Designing a small binder for OsmC

The target is osmotically inducible protein OsmC from Flavobacteriales. Its site is a helical surface where aromatic and positively charged side chains lie among small and polar ones.

Target sequence: MTITVKFDENNQIVPFSNEKKITINDSPFLLFLASAGMCAAYYAREFIQNRQLPLENVTIIETILYNNLTHMAENINIHVELPESFPVKYKNAIKSAIAGCTVKRHLSNPPSFEIETSLD

Starting binder, 65 residues: GELTLSEIKEKAMEAFERHYRRNGGDADRAFEDLLRELRREGFSERQAAIIAIYALDVVMERRSS

Predicted complex (target, then binder):
């Protein structure tokens, strides 16, 4: 399963699945998976723009290993495609910046869940 | 006891310079070596990344002027 995250003409983060834009009307689980790629894109944009580099041709490719028997994502791989003009001195630095993204950090140390009901 | 933020930054810049020279002026490899060194010293992944990116930026800016 692949989610592609790109930047539009206004440098806004746009996620895609099967070449279709992911929107609020998609399933909550697809939105959850998209958030990981979008968070990576957010940190990539911050890193790039803070160094006055262009976002042109920067693409985040999220590959999910999904188990159809358990209905669980077992692995999420984030790959950042960078243009040839991107300074090689930053190649591993941008990867390290993205690795600290908030969504990944929450998946590594998740919150507890409490579910309650009431009748009005 | 504990190192200050200023002392950590200074040591990181010195370590980056050392790795930069040992790698024949390859800044990207120097970054990786510094990141690995910081991880071995007990810094978390996030802490090591922040420190190593700072050192890369400062040292490379100094060398470009």
């Amino acid at each position: 399963m692949t989610i592609t995250v790109k930047f539009d003409e206004n440098n806004q983060i746009v996620p895609f699945s099967n070449e279709k834009k992911i929107t609020i009307n998609d399933s909550p689980f697809l939105l959850f998976l998209a958030s990981a790629g979008m968070c990576a894109a957010y940190y990539a944009r911050e890193f790039i723009q803070n160094r006055q580099l262009p976002l042109e041709n920067v693409t985040i490719i999220e590959t999910i290993l999904y188990n159809n028997l358990t209905h669980m994502a077992e692995n999420i791989n984030i790959h950042v495609e960078l243009p040839e003009s991107f300074p090689v001195k930053y190649k591993n630095a941008i990867k390290s910046a993205i690795a600290g993204c908030t969504v990944k950090r929450h998946l590594s140390n998740p919150p507890s869940f409490e579910i309650e009901t009431s009748l009005d | 006891g504990e190192l200050t933020l200023s002392e950590i930054k200074e040591k990181a810049m010195e370590a980056f310079e050392r790795h930069y020279r040992r790698n024949g002026g390859d800044a990207d490899r120097a970054f990786e070596d510094l990141l690995r060194e910081l991880r071995r010293e007990g810094f978390s992944e996030r802490q090591a990344a922040i420190i190593a990116i700072y050192a890369l930026d400062v040292v490379m800016e100094r060398r470009s002027s």

All structures and binding outcomes here are computed rather than measured. Edits are always made to the binder, and each trial is compared with the parent, the best design so far.

1. What follows from F31->L, E45->F and I53->V? On binder helix 2, F31 rests against target N92, A93 and S96. On helix 3, E45 forms a salt bridge with target K104, and I53 meets target F47 and A97. Prediction: The variant ranks far worse, and the model cannot place it reliably. Shrinking two hydrophobic side chains may leave gaps, though the edits cannot be judged separately.

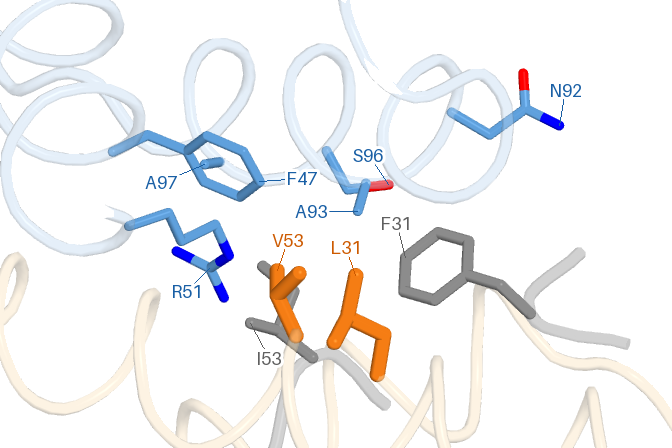
I53->V and F31->L, with old side chains gray, new ones orange, and target residues including F47, N92 and S96 blue. Dashes in these pictures mark polar contacts in a single prediction; a bond that most other predictions lack is treated as absent in the text.

2. How does the binder fare with A27->V, R46->I and A49->M? A27 touches target K89, R46 lies against the similarly charged target R105, and A49 meets target S96. Prediction: Predicted affinity is lower. The binder shifts, bringing I46 and M49 against target Y43 and E46, with M49 also reaching F47 and A97. V27 has no lasting contact, and binder D28 and E32 lose hydrogen bonds to target N92. Methionine may need more room than the original arrangement allows.

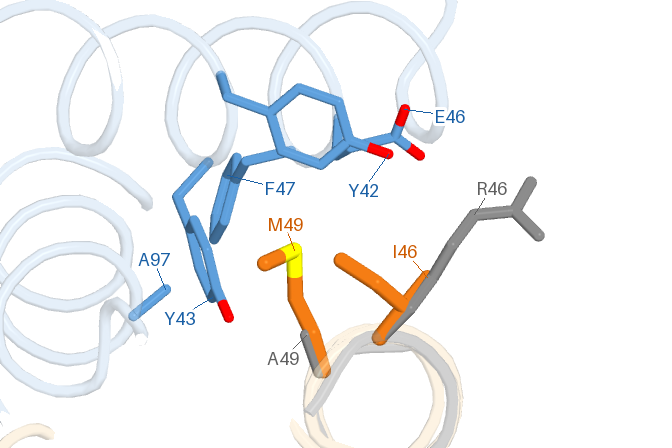
A49->M and R46->I near target Y43, E46 and F47, with the old binder overlaid on the new pose.

3. What about D28->E, E32->Y and D57->N? D28 pairs with target K91 and touches K89, both D28 and E32 hydrogen-bond to target N92, and D57 pairs with target R51. Prediction: By the model, this design is far less likely to bind, and its position is uncertain. Removing two acids plausibly weakens attraction to this basic surface.

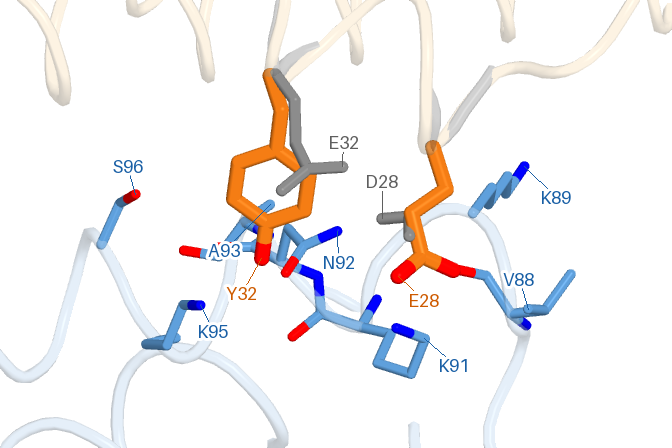
D28->E and E32->Y, overlaid on the earlier pose near target K91 and N92.

4. Suppose helix 3 takes E45->G, I53->L and L56->Y: what then? E45 pairs with target K104, I53 contacts target F47 and A97, and L56 leans on target Y90. Prediction: It ranks far worse, with no dependable placement. Glycine may loosen the helix, and the reshaped side chains may fit poorly against the target's aromatic rings.

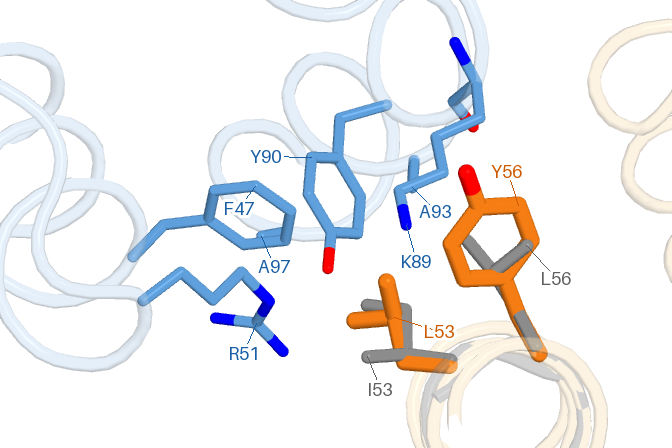
I53->L and L56->Y, overlaid on the earlier pose near target F47 and Y90.

5. What do D28->N, F31->H and E32->D do on helix 2? All three old residues contact target N92, while D28 also meets target K89 and K91, and F31 target A93 and S96. Prediction: The modelled interaction gets much stronger, and this design becomes the parent. N28 hydrogen-bonds to the backbone of target V88, K91 and N92, giving up the salt bridge. H31 stays against target N92 and A93 and gains a hydrogen bond to S96, while D32 keeps the bond to target N92. Asparagine and histidine side chains can donate hydrogen bonds where aspartate and phenylalanine cannot, which probably suits this polar patch, though no single edit can take the credit.

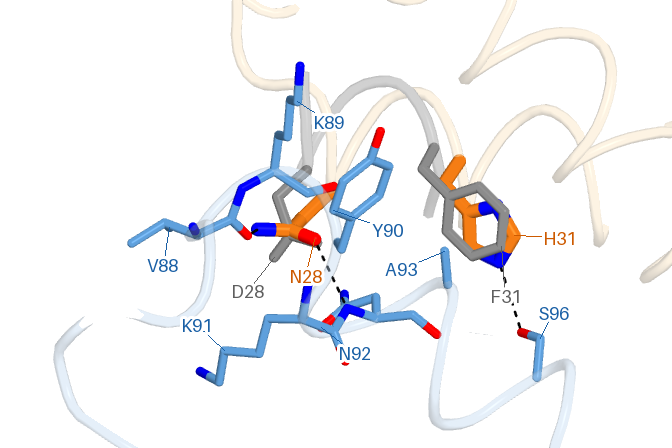
D28->N and F31->H beside target V88, K91, N92 and S96.

6. Where do D32->N, L35->R and R46->E lead? D32 hydrogen-bonds to target N92, L35 grazes target S96, and R46 adjoins target R105. Prediction: Predicted affinity is much lower. E46 forms a salt bridge with target R105 and R35 bonds to target S96, but N32 loses its hydrogen bond and binder E45 its salt bridge. The losses may outweigh the gains, so an attractive new charge pair is no guarantee.

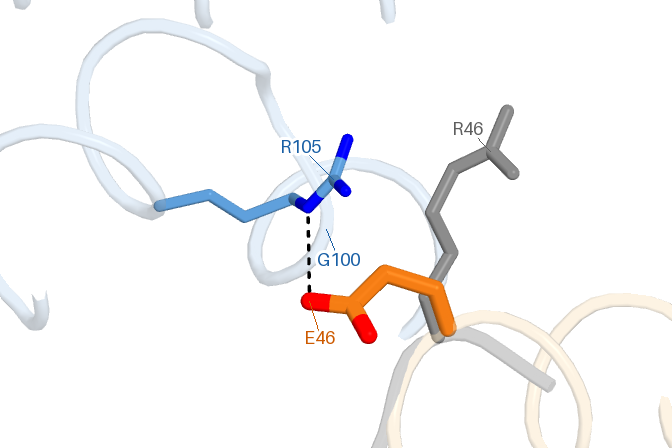
R46->E beside target G100 and R105.

7. How does the model judge N28->E, D32->N and I53->L? N28 bonds to the target backbone, D32 bonds to target N92, and I53 sits against target F47, A93 and A97. Prediction: It ranks the variant far worse and finds no trustworthy arrangement. Glutamate lacks asparagine's side-chain donor, which could undo the backbone bonds.

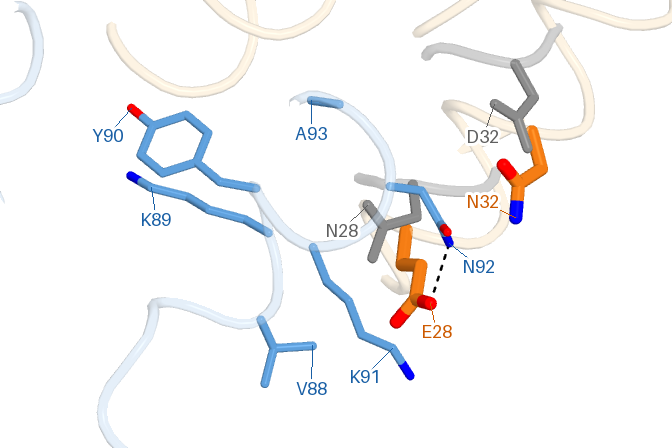
N28->E and D32->N near target V88, K91 and N92.

8. What comes of D32->W, R46->P and L56->M? The old residues contact target N92, R105 and Y90, respectively. Prediction: The modelled interaction gets much weaker. P46 and M56 keep those neighbours, but W32 only brushes target N92 and K95. Binder N28 trades its bond to target V88 for other contacts with K89 and N92, and binder A27 and M60 leave target K89. Losing the D32 hydrogen bond and putting proline in a helix are both plausible costs.

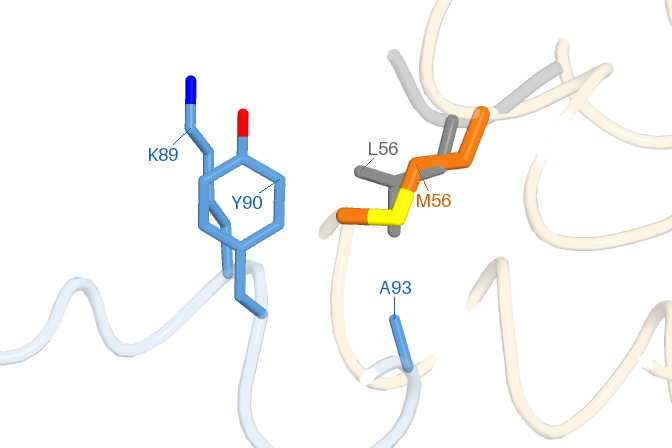
L56->M beside target K89, Y90 and A93.

9. And A27->N, N28->R and L35->Q, all on helix 2? A27 meets target K89, N28 bonds to the target backbone, and L35 skims target S96. Prediction: Binding is far less likely, by the model, and no clear complex emerges. Arginine may be too long to reproduce asparagine's close backbone bonds.

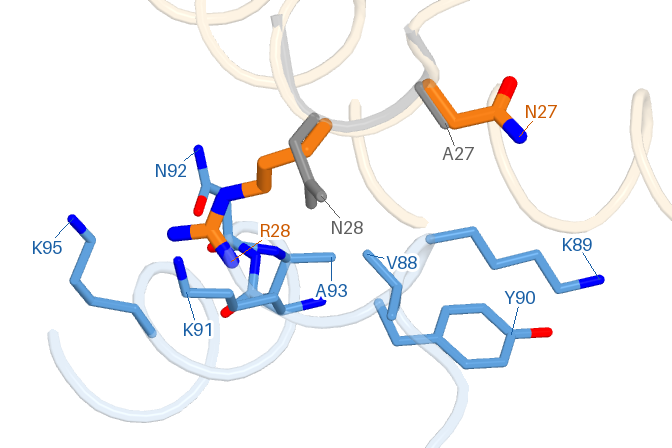
N28->R and A27->N, overlaid on the earlier pose near target V88, K89 and N92.

10. What is the effect of D32->E, R46->D and D57->F? D32 bonds to target N92, R46 lies beside target R105, and D57 pairs with target R51. Prediction: The design ranks far worse, and its docking is unresolved. Phenylalanine cannot replace the salt bridge to target R51, which may be part of the cost.

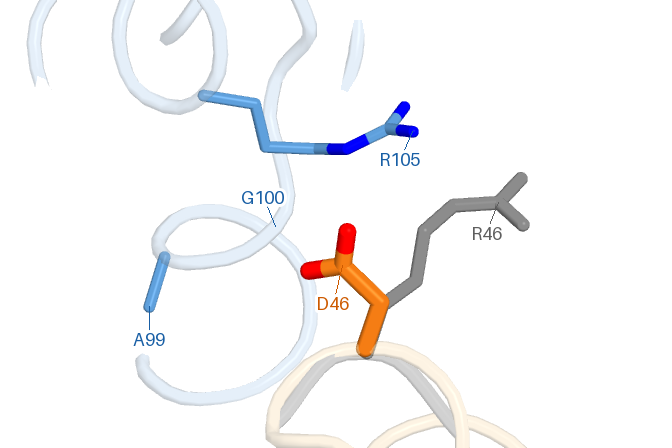
R46->D, overlaid on the earlier pose near target G100 and R105.

11. What should we expect from H31->W, E45->D and I53->D? H31 bonds to target S96, E45 pairs with target K104, and I53 covers target F47, A93 and A97. Prediction: Predicted affinity is far lower, with no reliable geometry. Tryptophan may crowd its pocket, and aspartate at 53 would bring charge to a nonpolar patch.

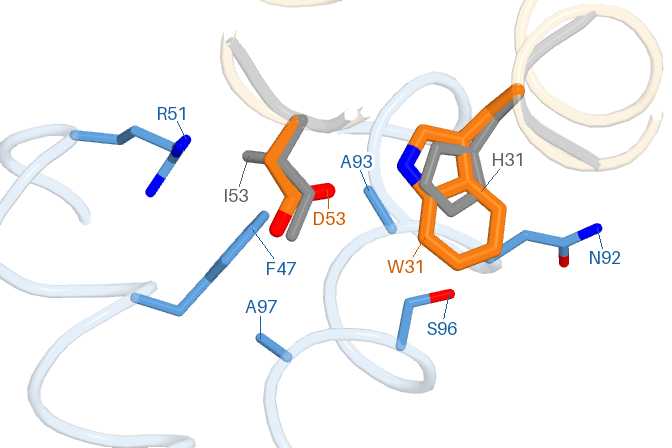
H31->W and I53->D, overlaid on the earlier pose near target F47, A93 and S96.

12. How do N28->D, H31->L and I53->E compare with the parent? N28 bonds to the target backbone, H31 bonds to target S96, and I53 rests on the patch around target F47. Prediction: They rank far worse, leaving the binder's position in doubt. The likely trouble is that hydrogen-bond donors disappear while an acid replaces a hydrophobic contact.

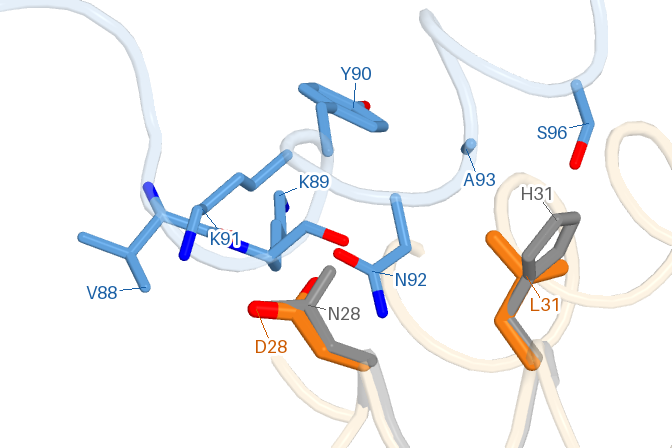
N28->D and H31->L, overlaid on the earlier pose near target V88, N92 and S96.

13. What happens with A27->Y, N28->L and I53->Y? A27 touches target K89, N28 bonds to the backbone nearby, and I53 meets target F47, A93 and A97. Prediction: The modelled interaction gets far weaker, without a credible placement. Leucine is close to asparagine in size but its side chain cannot hydrogen-bond, and the tyrosines may be too bulky.

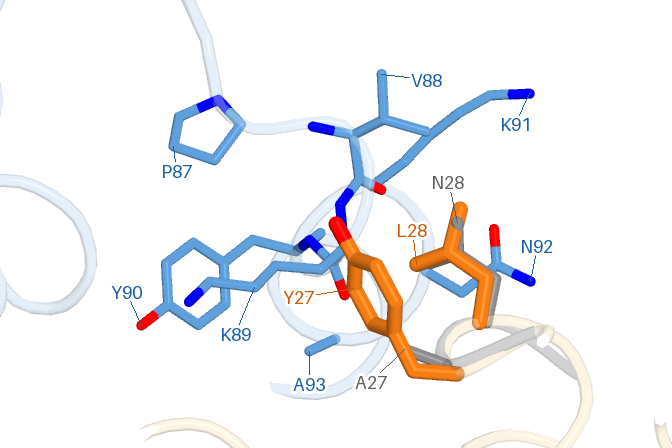
N28->L and A27->Y, overlaid on the earlier pose near target V88, K89 and N92.

14. What of A27->S, N28->H and A49->Y? The alanines touch target K89 and S96, respectively, and N28 bonds to the target backbone. Prediction: The model finds binding much less likely and settles on no convincing arrangement. Tyrosine at 49 could push the helices off the target, and histidine may not match asparagine's bonding geometry.

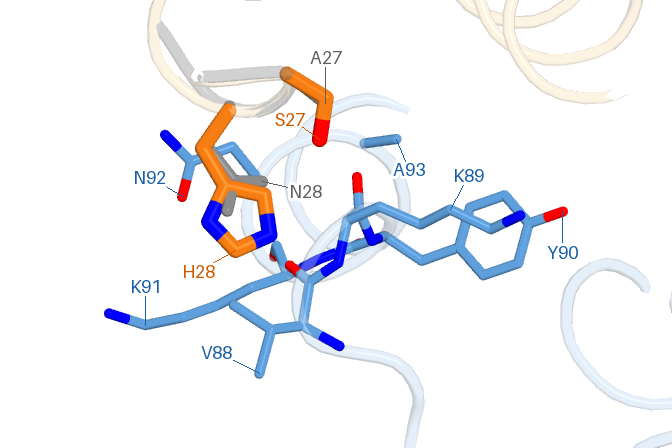
N28->H and A27->S, overlaid on the earlier pose near target V88, K89 and N92.

15. How does helix 3 respond to A49->K, I53->L and L56->R? A49 meets target S96, I53 the patch around target F47, and L56 target Y90. Prediction: The variant ranks far worse and cannot be placed with confidence. Long, positive side chains probably suit neither these close contacts nor an already basic surface.

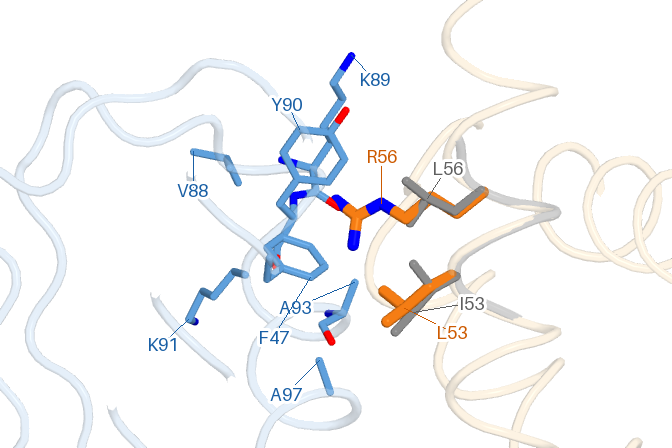
I53->L and L56->R, overlaid on the earlier pose near target F47, K89 and Y90.

16. What results from A27->I, H31->L and A49->Q? A27 lies against target K89, while H31 bonds to target S96 and A49 touches it. Prediction: Predicted affinity is much lower, and the complex is ill defined. Leucine cannot keep histidine's hydrogen bond, and enlarging both alanines may obstruct a close approach.

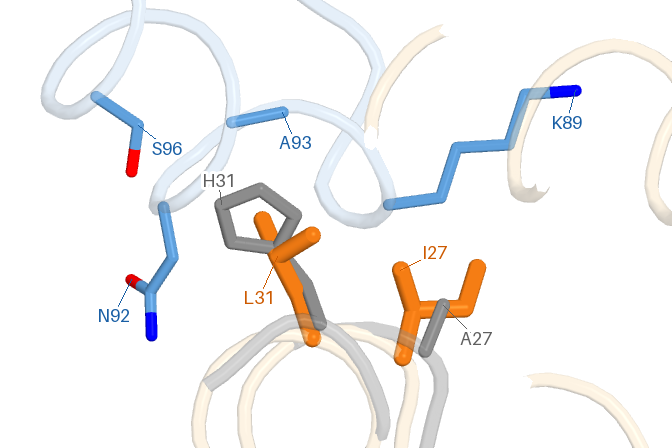
H31->L and A27->I, overlaid on the earlier pose near target K89 and S96.

17. Which way do N28->A, E45->L and R46->F move the design? N28 bonds to the backbone of target V88, K91 and N92, E45 pairs with target K104, and R46 adjoins target R105. Prediction: It ranks far worse. A28 touches target N92 and bonds to it only through its own backbone, L45 grazes target A99 and K104, and F46 lies on target G100 and R105. Losing the asparagine side chain is a likely cost that these contacts do not repay.

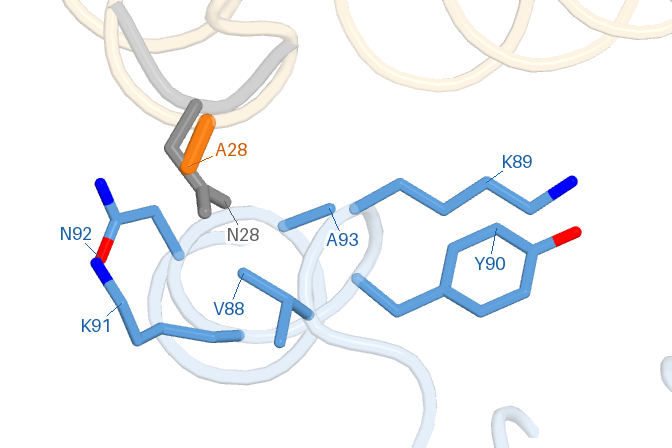
N28->A beside target V88, K91 and N92.

18. What do we get from E17->D, F43->Y and E45->F? Binder E17 on helix 1 and F43 in a loop make no lasting target contact, while E45 pairs with target K104. Prediction: Predicted affinity is higher, and all three edits pass into the new parent. Binder D17 and Y43 still lack steady contacts, but F45 lies across target S96, A99 and G100. These small residues plausibly leave a shallow surface for a ring, making F45 the likeliest contributor, though it is not isolated. The same edit appeared in trial 1, where its companions or the different parent may have masked any benefit.

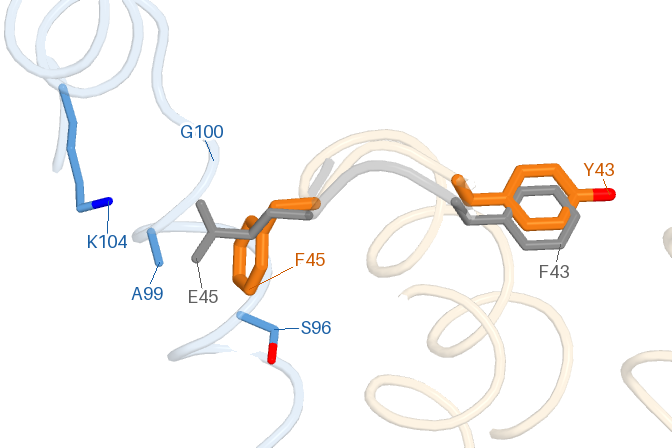
E45->F and F43->Y, with target S96, A99, G100 and K104.

19. What changes with N28->A, H31->E and I53->V? N28 bonds to the target backbone, H31 bonds to target S96, and I53 contacts target F47, A93 and A97. Prediction: The modelled interaction gets much weaker, no dependable complex appears, and the parent stands. The edits probably sacrifice both hydrogen-bond donors and hydrophobic fit.

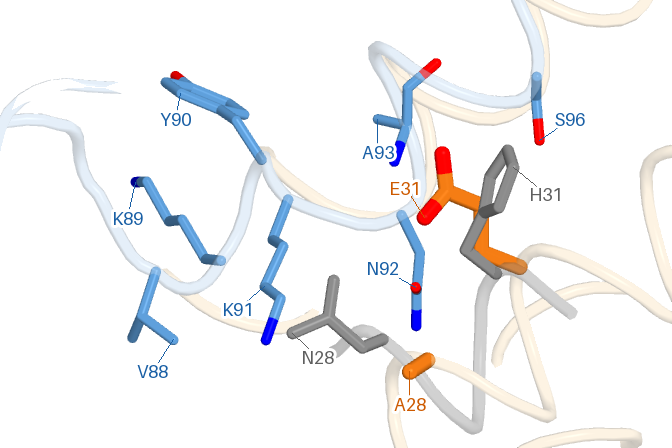
N28->A and H31->E near target V88, N92 and S96.

The best design is that of trial 18, which ranks far better than the start and carries E17->D, D28->N, F31->H, E32->D, F43->Y and E45->F. Its interface is predicted with confidence.

Final binder: GELTLSEIKEKAMEAFDRHYRRNGGDANRAHDDLLRELRREGYSFRQAAIIAIYALDVVMERRSS

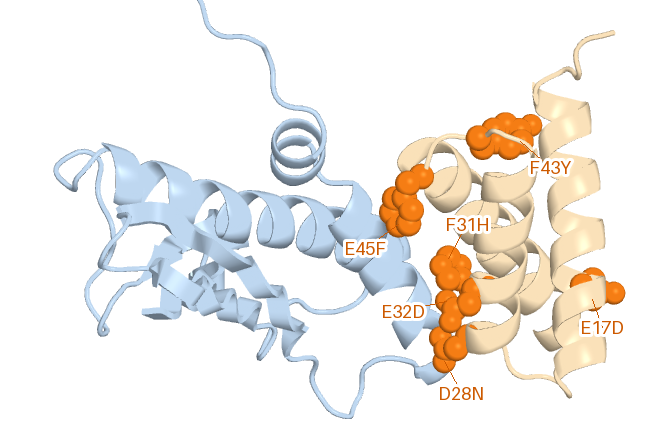
The final complex, with the target pale blue, the binder pale orange, and side chains changed from the start as orange spheres.

So what does this target want? On binder helix 2, the predictions favor compact hydrogen-bonding side chains: asparagine at 28 for the backbone of target V88, K91 and N92, histidine at 31 for target S96, and aspartate at 32 for target N92. On helix 3 they favor a hydrophobic face, with phenylalanine at 45 over target S96, A99 and G100, isoleucine at 53 against target F47, A93 and A97, and leucine at 56 on target Y90. Binder D57 pairs with target R51 and bonds to target Y90, while binder M60 rests on target K89.

The predictions disfavor enlarging the binder's alanines at 27 and 49, replacing N28, H31 or I53, and placing glycine or proline in helix 3. Binder R46 remains beside target R105 despite their like charges, and no design replacing it ranks better. Because the edits always come in groups, each of these preferences is an inference.